A tryptophan, the only one in the target, lies at the end of a strand beside a pair of lysines. It belongs to the site that a nanobody is designed to meet on a ribosomal protein L7/L12 C-terminal domain-containing protein from Sphingobacteriaceae.

Target: MKKIRFTGWKKGVNKIEFIQLLHHNAGISLKEAKQIKDRIVDGEIVEINAKKEAAEYIINQSSNCGFQGEMIEE

Starting nanobody: EVQLVESGGGLVQAGGSLRLSCAASGSIDEFGGERWYRQAPGKQRELVASINKKGRKWYVDSVKGRFTISRDNAENTLYLQMNSLKPEDTAVYYCWDQPDPESDEDYWGQGTQVTVSS

Predicted complex (target, then binder):
């Protein structure tokens, strides 16, 4: 399991695509994914866990959605 | 425009405490929130603590329980209370603010040196 830290977002992001990305690749409900998106938009630092391969994909695709994330070494 | 000036750094023995201040001109309570970063010699700058507009706080694991971020909107000042300091906390500490999250403009202070001796 790897930790992903989301530190920001840009105007014009695709919020729905980001919610779907988390749901399909981090194994979390749509409701939880929406709550995570809302917290990030409110300027909160949010961390989630995912398997290594999923975490790499999530970070890459979250950048395309306009969400800033980084993989954290434990 | 926002200008940020840090103060409160210095030399302290391990186990000691310091309180960092960051004085800001303009509103520090706009979108984006406020953060403290630090950079140790030869290392990349790392996020230490943040506080968002609603007052939600976040800390990197290495400082949880020892550091407290706070904000005084009446004085336009951001604080970092650092307790139980360790030699690994030695770094230049920077405050950061992004008043308008819809712009790419962010503001950095000049930094204040914190040195923790064993």
């Amino acid at each position: 399991m790897k930790k992903i830290r989301f530190t920001g977002w840009k105007k014009g992001v695709n919020k729905i695509e980001f919610i779907q990305l988390l749901h399909h690749n981090a194994g979390i409900s749509l409701k939880e994914a929406k709550q995570i998106k809302d917290r990030i938009v409110d300027g909160e630092i949010v961390e989630i866990n995912a398997k290594k391969e999923a975490a790499e994909y999530i970070i890459n695709q979250s950048s395309n959605c306009g969400f800033q994330g980084e993989m954290i070494e434990e | 425009e926002v200008q940020l000036v840090e103060s409160g750094g210095g030399l302290v023995q391990a186990g000691g405490s310091l309180r960092l201040s960051c004085a800001a001109s303009g509103s520090i309570d706009e979108f984006g929130g406020e953060r403290w970063y630090r950079q140790a010699p030869g290392k990349q700058r790392e996020l230490v603590a943040s506080i968002n507009k609603k007052g939600r706080k976040w800390y990197v694991d290495s400082v949880k329980g020892r550091f407290t971020i706070s904000r005084d909107n009446a004085e336009n000042t951001l604080y970092l209370q650092m307790n139980s300091l360790k030699p690994e906390d030695t770094a230049v500490y920077y405050c950061w603010d992004q008043p308008d999250p819809e712009s790419d403009e962010d503001y950095w202070g000049q930094g204040t040196q914190v040195t923790v001796s064993s």

All structures and outcomes here are computed predictions, with no experiment behind them. Numbering runs sequentially along each chain, without an antibody scheme. Each candidate makes one change to the reference, the best design so far.

## Candidate 1: position 33

Were the binder to carry G to A at position 33, how would it fare against the reference? Likely better. The glycine in CDR1 has no steady contact, while alanine just reaches G43 in a target loop. A methyl group may suit a neighbour that has no side chain, and may also steady CDR1. This candidate becomes the reference.

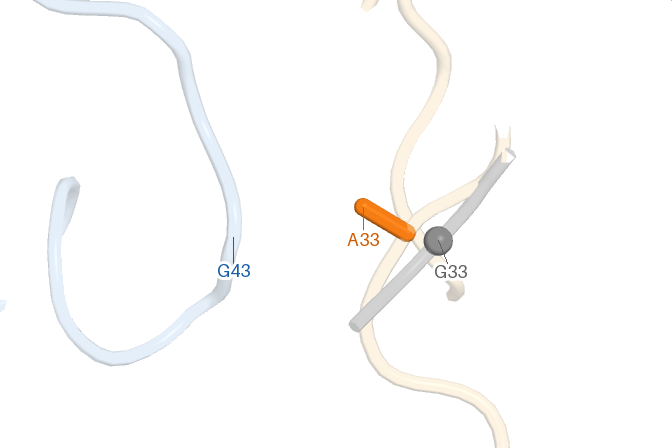
G to A at binder position 33 near target G43, with the old side chain gray, the new one orange and target residues blue. Throughout, dashed lines are the polar contacts of just the one model drawn; the text follows the consensus of the predictions, so the two can differ.

## Candidate 2: position 35

Does R to G at position 35 make the binder stick better in the model? No, predicted binding is far worse. The binder's R35, in CDR1, hydrogen-bonds to the backbone of target T7. Glycine has no side chain to make that bond, and the candidate finds no reliable placement.

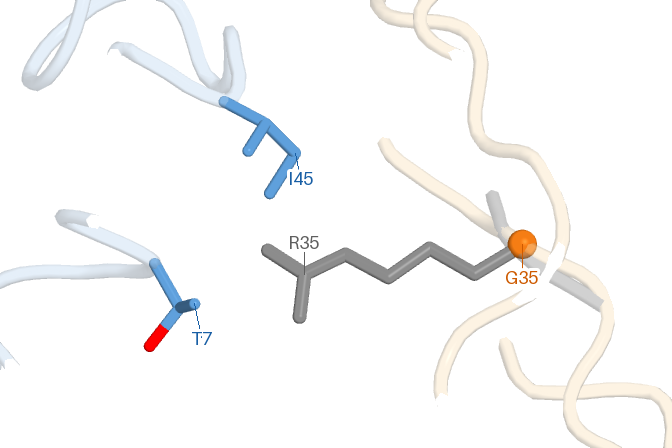
R to G at binder position 35, laid onto the earlier design's pose, with target T7 and I45.

## Candidate 3: position 50

Is S to V at position 50 a predicted gain in affinity? No, it is expected to reduce affinity. This CDR2 residue rests against target I45 as either serine or valine. Valine might seem the natural partner for isoleucine, and the contacts do not explain the loss.

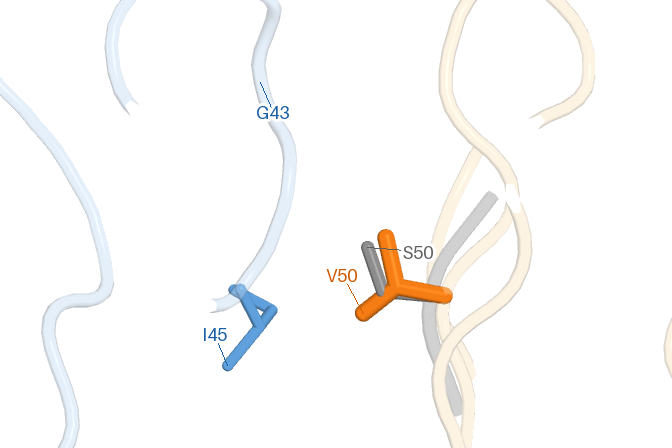
S to V at binder position 50, with target G43 and I45.

## Candidate 4: position 101

Should P to G at position 101 be considered a downgrade? No, it is a predicted upgrade. The CDR3 proline only grazes target W9, whereas glycine hydrogen-bonds to it through the binder's backbone. Replacing proline frees a backbone NH and loosens the loop, either of which could allow that bond. The change joins A33 in the reference.

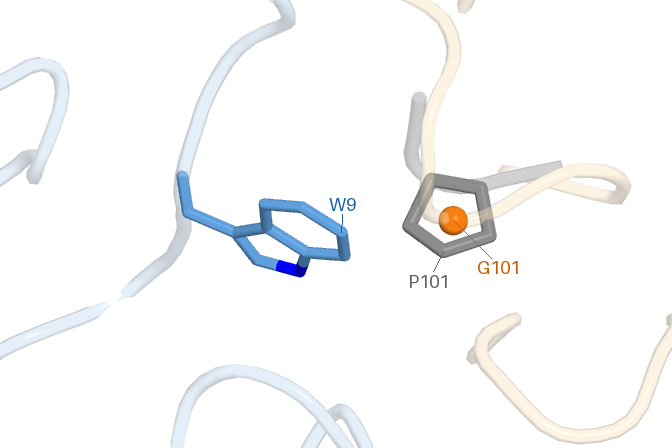
P to G at binder position 101, with target W9.

## Candidate 5: position 56

If we swap in R to E at position 56, does the modelled hold change? Yes, it weakens. In CDR2, R56 lies against target E44 and forms a salt bridge with it, though it also sits near the positive target R39. Glutamate keeps the packing but puts a negative charge beside E44. That repulsion and the lost bridge seem to outweigh any relief near R39.

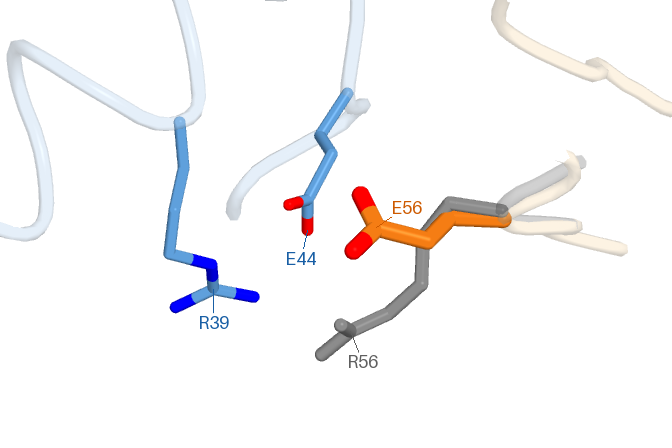
R to E at binder position 56, with target R39 and E44.

## Candidate 6: position 35

Would R to L at position 35 strengthen the predicted grip? No, it greatly weakens it, leaving no convincing complex. Leucine offers bulk but cannot replace the arginine's hydrogen bond to the backbone of target T7. Filling space is apparently not enough here.

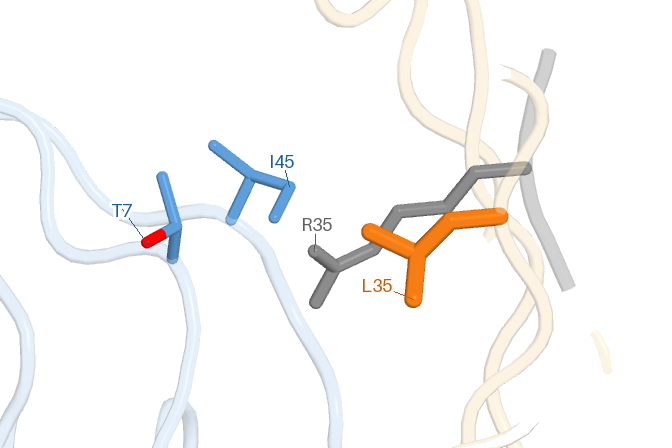
R to L at binder position 35, with target T7 and I45.

## Candidate 7: position 50

How would a binder with S to A at position 50 compare with the reference? Likely worse. Alanine still sits against target I45, so no lost contact accounts for this. Both the smaller alanine and the larger valine lack serine's hydroxyl, which may have a role that the interface contacts do not reveal.

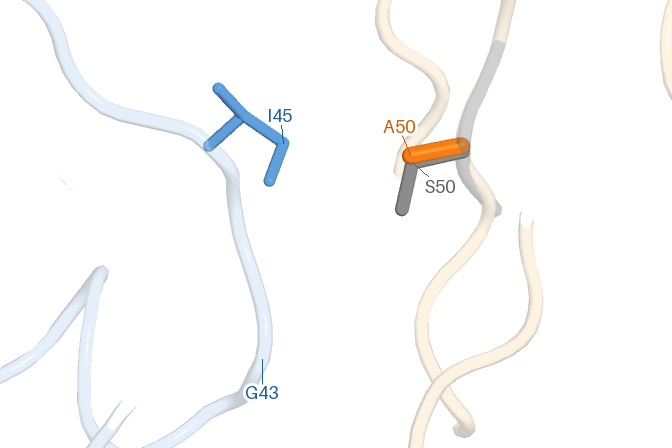
S to A at binder position 50, with target G43 and I45.

## Candidate 8: position 58

Does W to R at position 58 help the binder stick in the model? No, it makes predicted binding far worse, with no dependable placement. In CDR2, W58 lies across target strand residues R5 and I45. Arginine gives up the broad aromatic face and would bring a positive charge near R5, and either could be responsible.

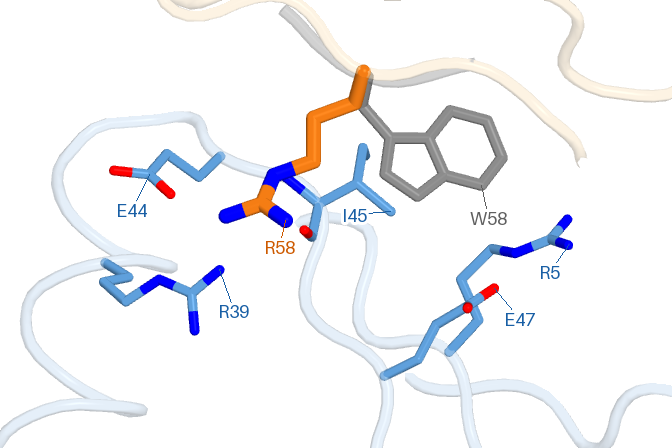
W to R at binder position 58, laid onto the earlier design's pose, with target R5, R39, E44, I45 and E47.

## Candidate 9: position 52

Is N to Y at position 52 expected to raise affinity? No, predicted affinity falls sharply. N52 in CDR2 hydrogen-bonds to the backbone of target D42 and nestles against G43. With tyrosine the model settles on no trustworthy arrangement, perhaps because the ring cannot fit so close to the target's main chain.

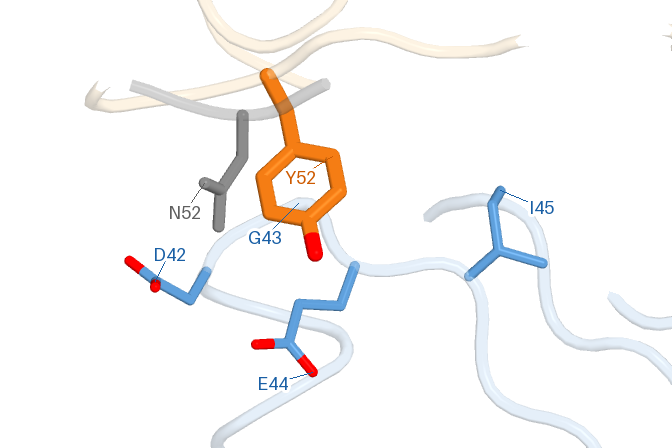
N to Y at binder position 52, with target D42, G43, E44 and I45.

## Candidate 10: position 52

Does N to R at position 52 count as a downgrade? Yes, a large one is predicted, and the binder's placement becomes uncertain. A positive charge looks attractive near target D42 and E44, but asparagine's bond is to the backbone of D42. Arginine is probably too long to reproduce it.

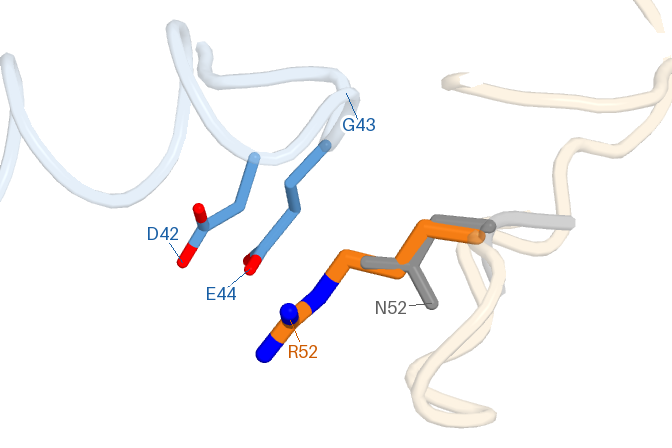
N to R at binder position 52, with target D42, G43 and E44.

## Candidate 11: position 52

With N to T at position 52, does the binder hold on any differently? Yes, it is predicted to lose some hold. Threonine lies against target G43 and E44, but the bond to the D42 backbone disappears, as does the contact between binder S50 and target I45. A small polar residue seems to fit without doing asparagine's job.

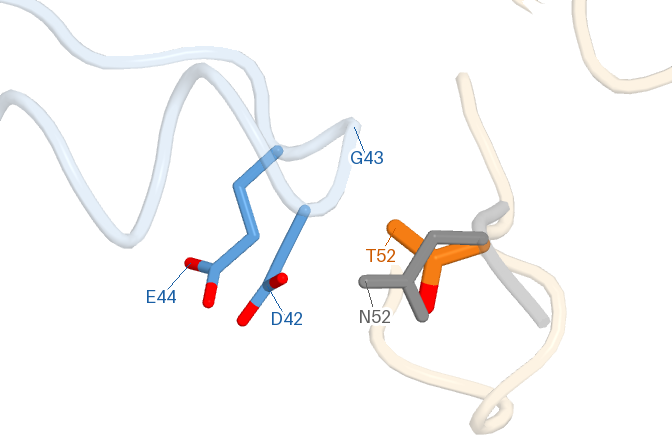
N to T at binder position 52, with target D42, G43 and E44.

## Candidate 12: position 52

Would N to L at position 52 tighten the modelled grip? No, the predicted grip is far weaker, and no credible complex emerges. Leucine is close to asparagine in size but cannot hydrogen-bond to the backbone of target D42. Taken together, the changes here suggest a need for both compactness and a well-placed polar group.

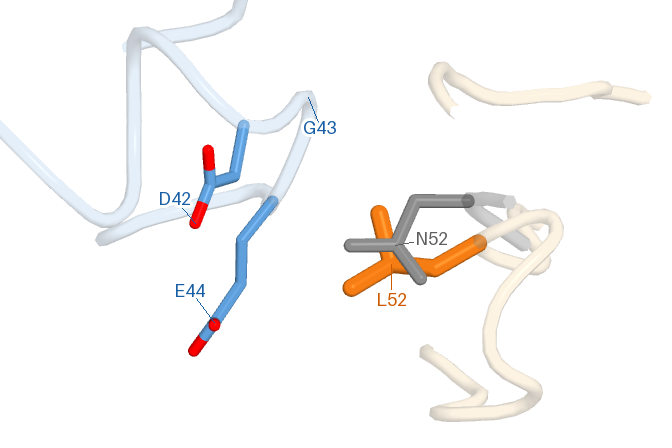
N to L at binder position 52, with target D42, G43 and E44.

## Candidate 13: position 35

Were the binder to carry R to N at position 35, how would it fare? Likely far worse than the reference, without a reliable placement. Asparagine can donate hydrogen bonds but is probably too short to reach the backbone of target T7. Glycine, leucine and asparagine all lack arginine's long reach and charged tip.

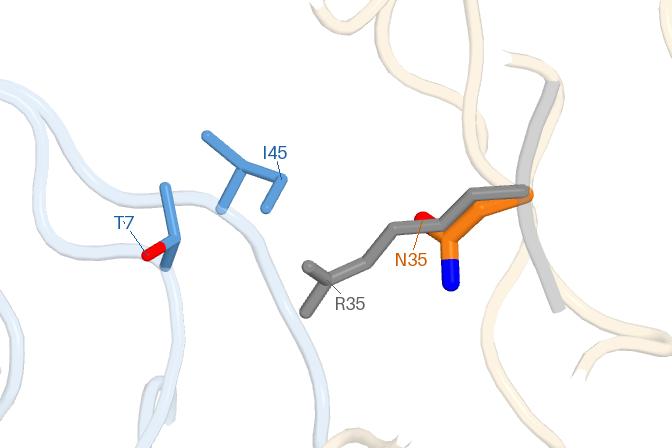
R to N at binder position 35, laid onto the earlier design's pose, with target T7 and I45.

## Candidate 14: position 32

Does G to L at position 32 make the binder stick better in the model? Yes, predicted binding improves. The CDR1 glycine only brushes target D42, while leucine lies against both D42 and G43. In CDR3, the binder's D104 gains packing on target K11 and a hydrogen bond to its backbone, while binder E102 loses contact with target W9. The benefit may come from both the added surface and this shift. The reference now carries L32, A33 and G101.

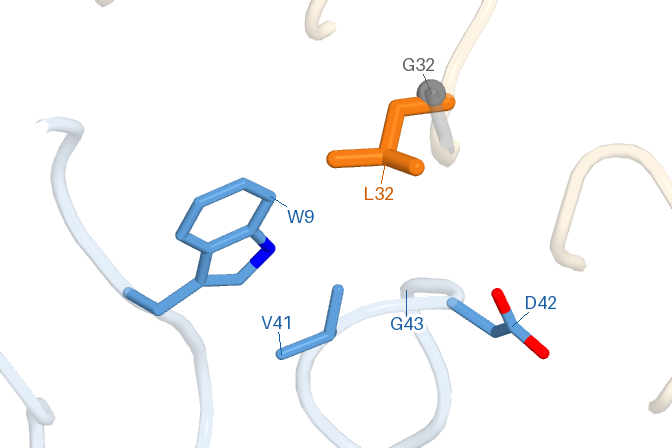
G to L at binder position 32, with target W9, V41, D42 and G43.

## Candidate 15: position 104

Is D to L at position 104 a predicted gain in affinity? No, expected affinity is about the same. In CDR3, D104 rests on target K10 and K11 and hydrogen-bonds to the K11 backbone. Leucine loses the bond but keeps the packing and extends it to W9, plausibly an even trade. The reference keeps D104.

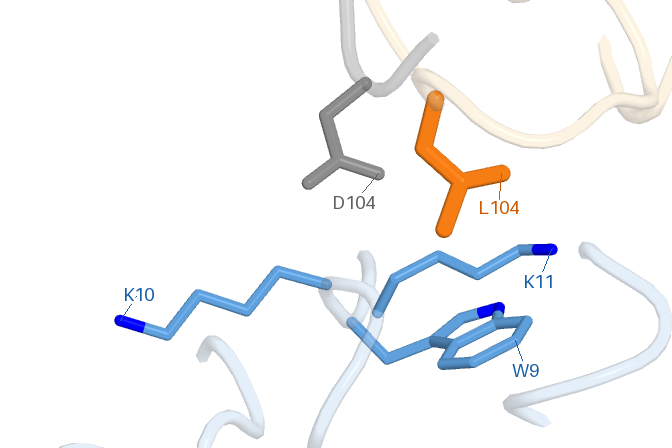
D to L at binder position 104, with target W9, K10 and K11.

## Candidate 16: position 50

In the present reference, is S to V at position 50 a downgrade? Yes, the prediction is again worse. Valine keeps the contact with target I45, and binder L32 gains one with target W9, but binder D104 loses its packing and hydrogen bond at target K11. That distant loss may contribute, though it cannot explain the earlier results at this position.

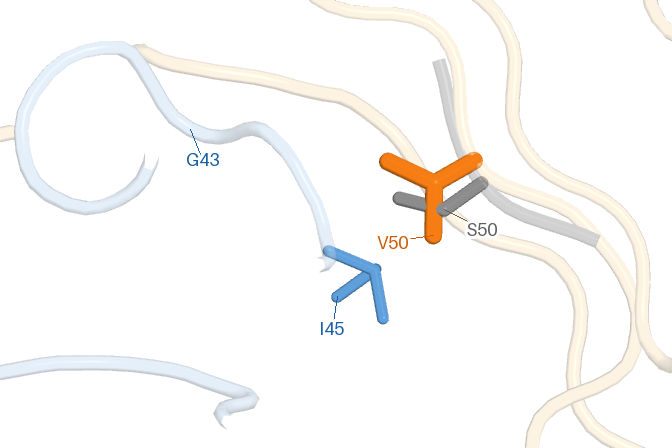
S to V at binder position 50, with target G43 and I45.

## Candidate 17: position 53

If we swap in K to R at position 53, does the modelled hold change? Not really, it stays much as before. The CDR2 lysine scarcely reaches target D42, while arginine forms a salt bridge with it and binder K54 gains packing there. K54 already pairs with D42 in the reference, so another bridge may add little. The reference keeps K53.

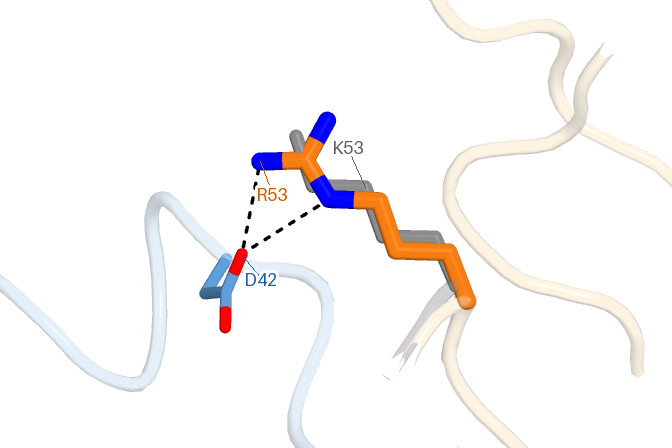
K to R at binder position 53, with target D42.

## The resulting design

The best design is candidate 14, combining G to L at position 32, G to A at position 33 and P to G at position 101. It is predicted to bind far better than the starting nanobody, with moderate confidence in the modelled interface.

Final nanobody: EVQLVESGGGLVQAGGSLRLSCAASGSIDEFLAERWYRQAPGKQRELVASINKKGRKWYVDSVKGRFTISRDNAENTLYLQMNSLKPEDTAVYYCWDQPDGESDEDYWGQGTQVTVSS

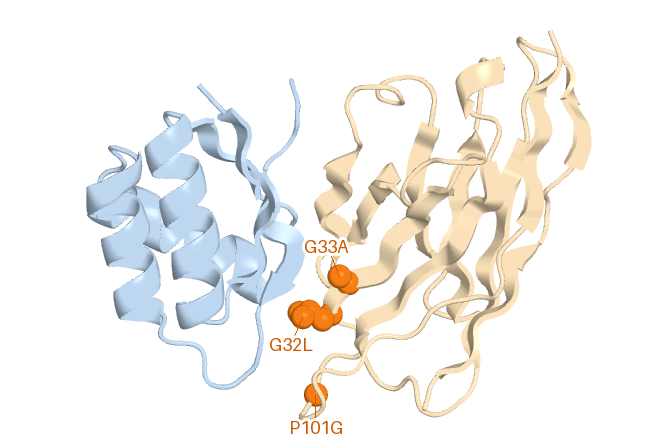
The whole final complex, with the target pale blue, the binder pale orange and side chains that differ from the start as orange spheres.

## What this target wants

The predictions favor a binder built around R35, N52 and W58. Position 35 appears to need a long hydrogen-bond donor for the backbone of target T7, and position 52 a compact amide for the backbone of target D42. Position 58 favors a broad aromatic ring, which in the final model covers target R5, I45 and E47.

Around this core, the binder's L32 and A33 add nonpolar surface against target G43, with L32 also covering D42. Binder L47 and S50 meet target I45, and K54 pairs with target D42. In CDR3, the predictions prefer glycine to proline at position 101, whose backbone bonds to target K11 in the final model. Position 104 accepts aspartate or leucine, and position 53 lysine or arginine.

The predictions argue against shortening R35, replacing N52 with bulky or nonpolar residues or even threonine, and trading W58 for arginine. They also disfavor alanine or valine in place of S50, and a negative charge at binder position 56 beside target E44.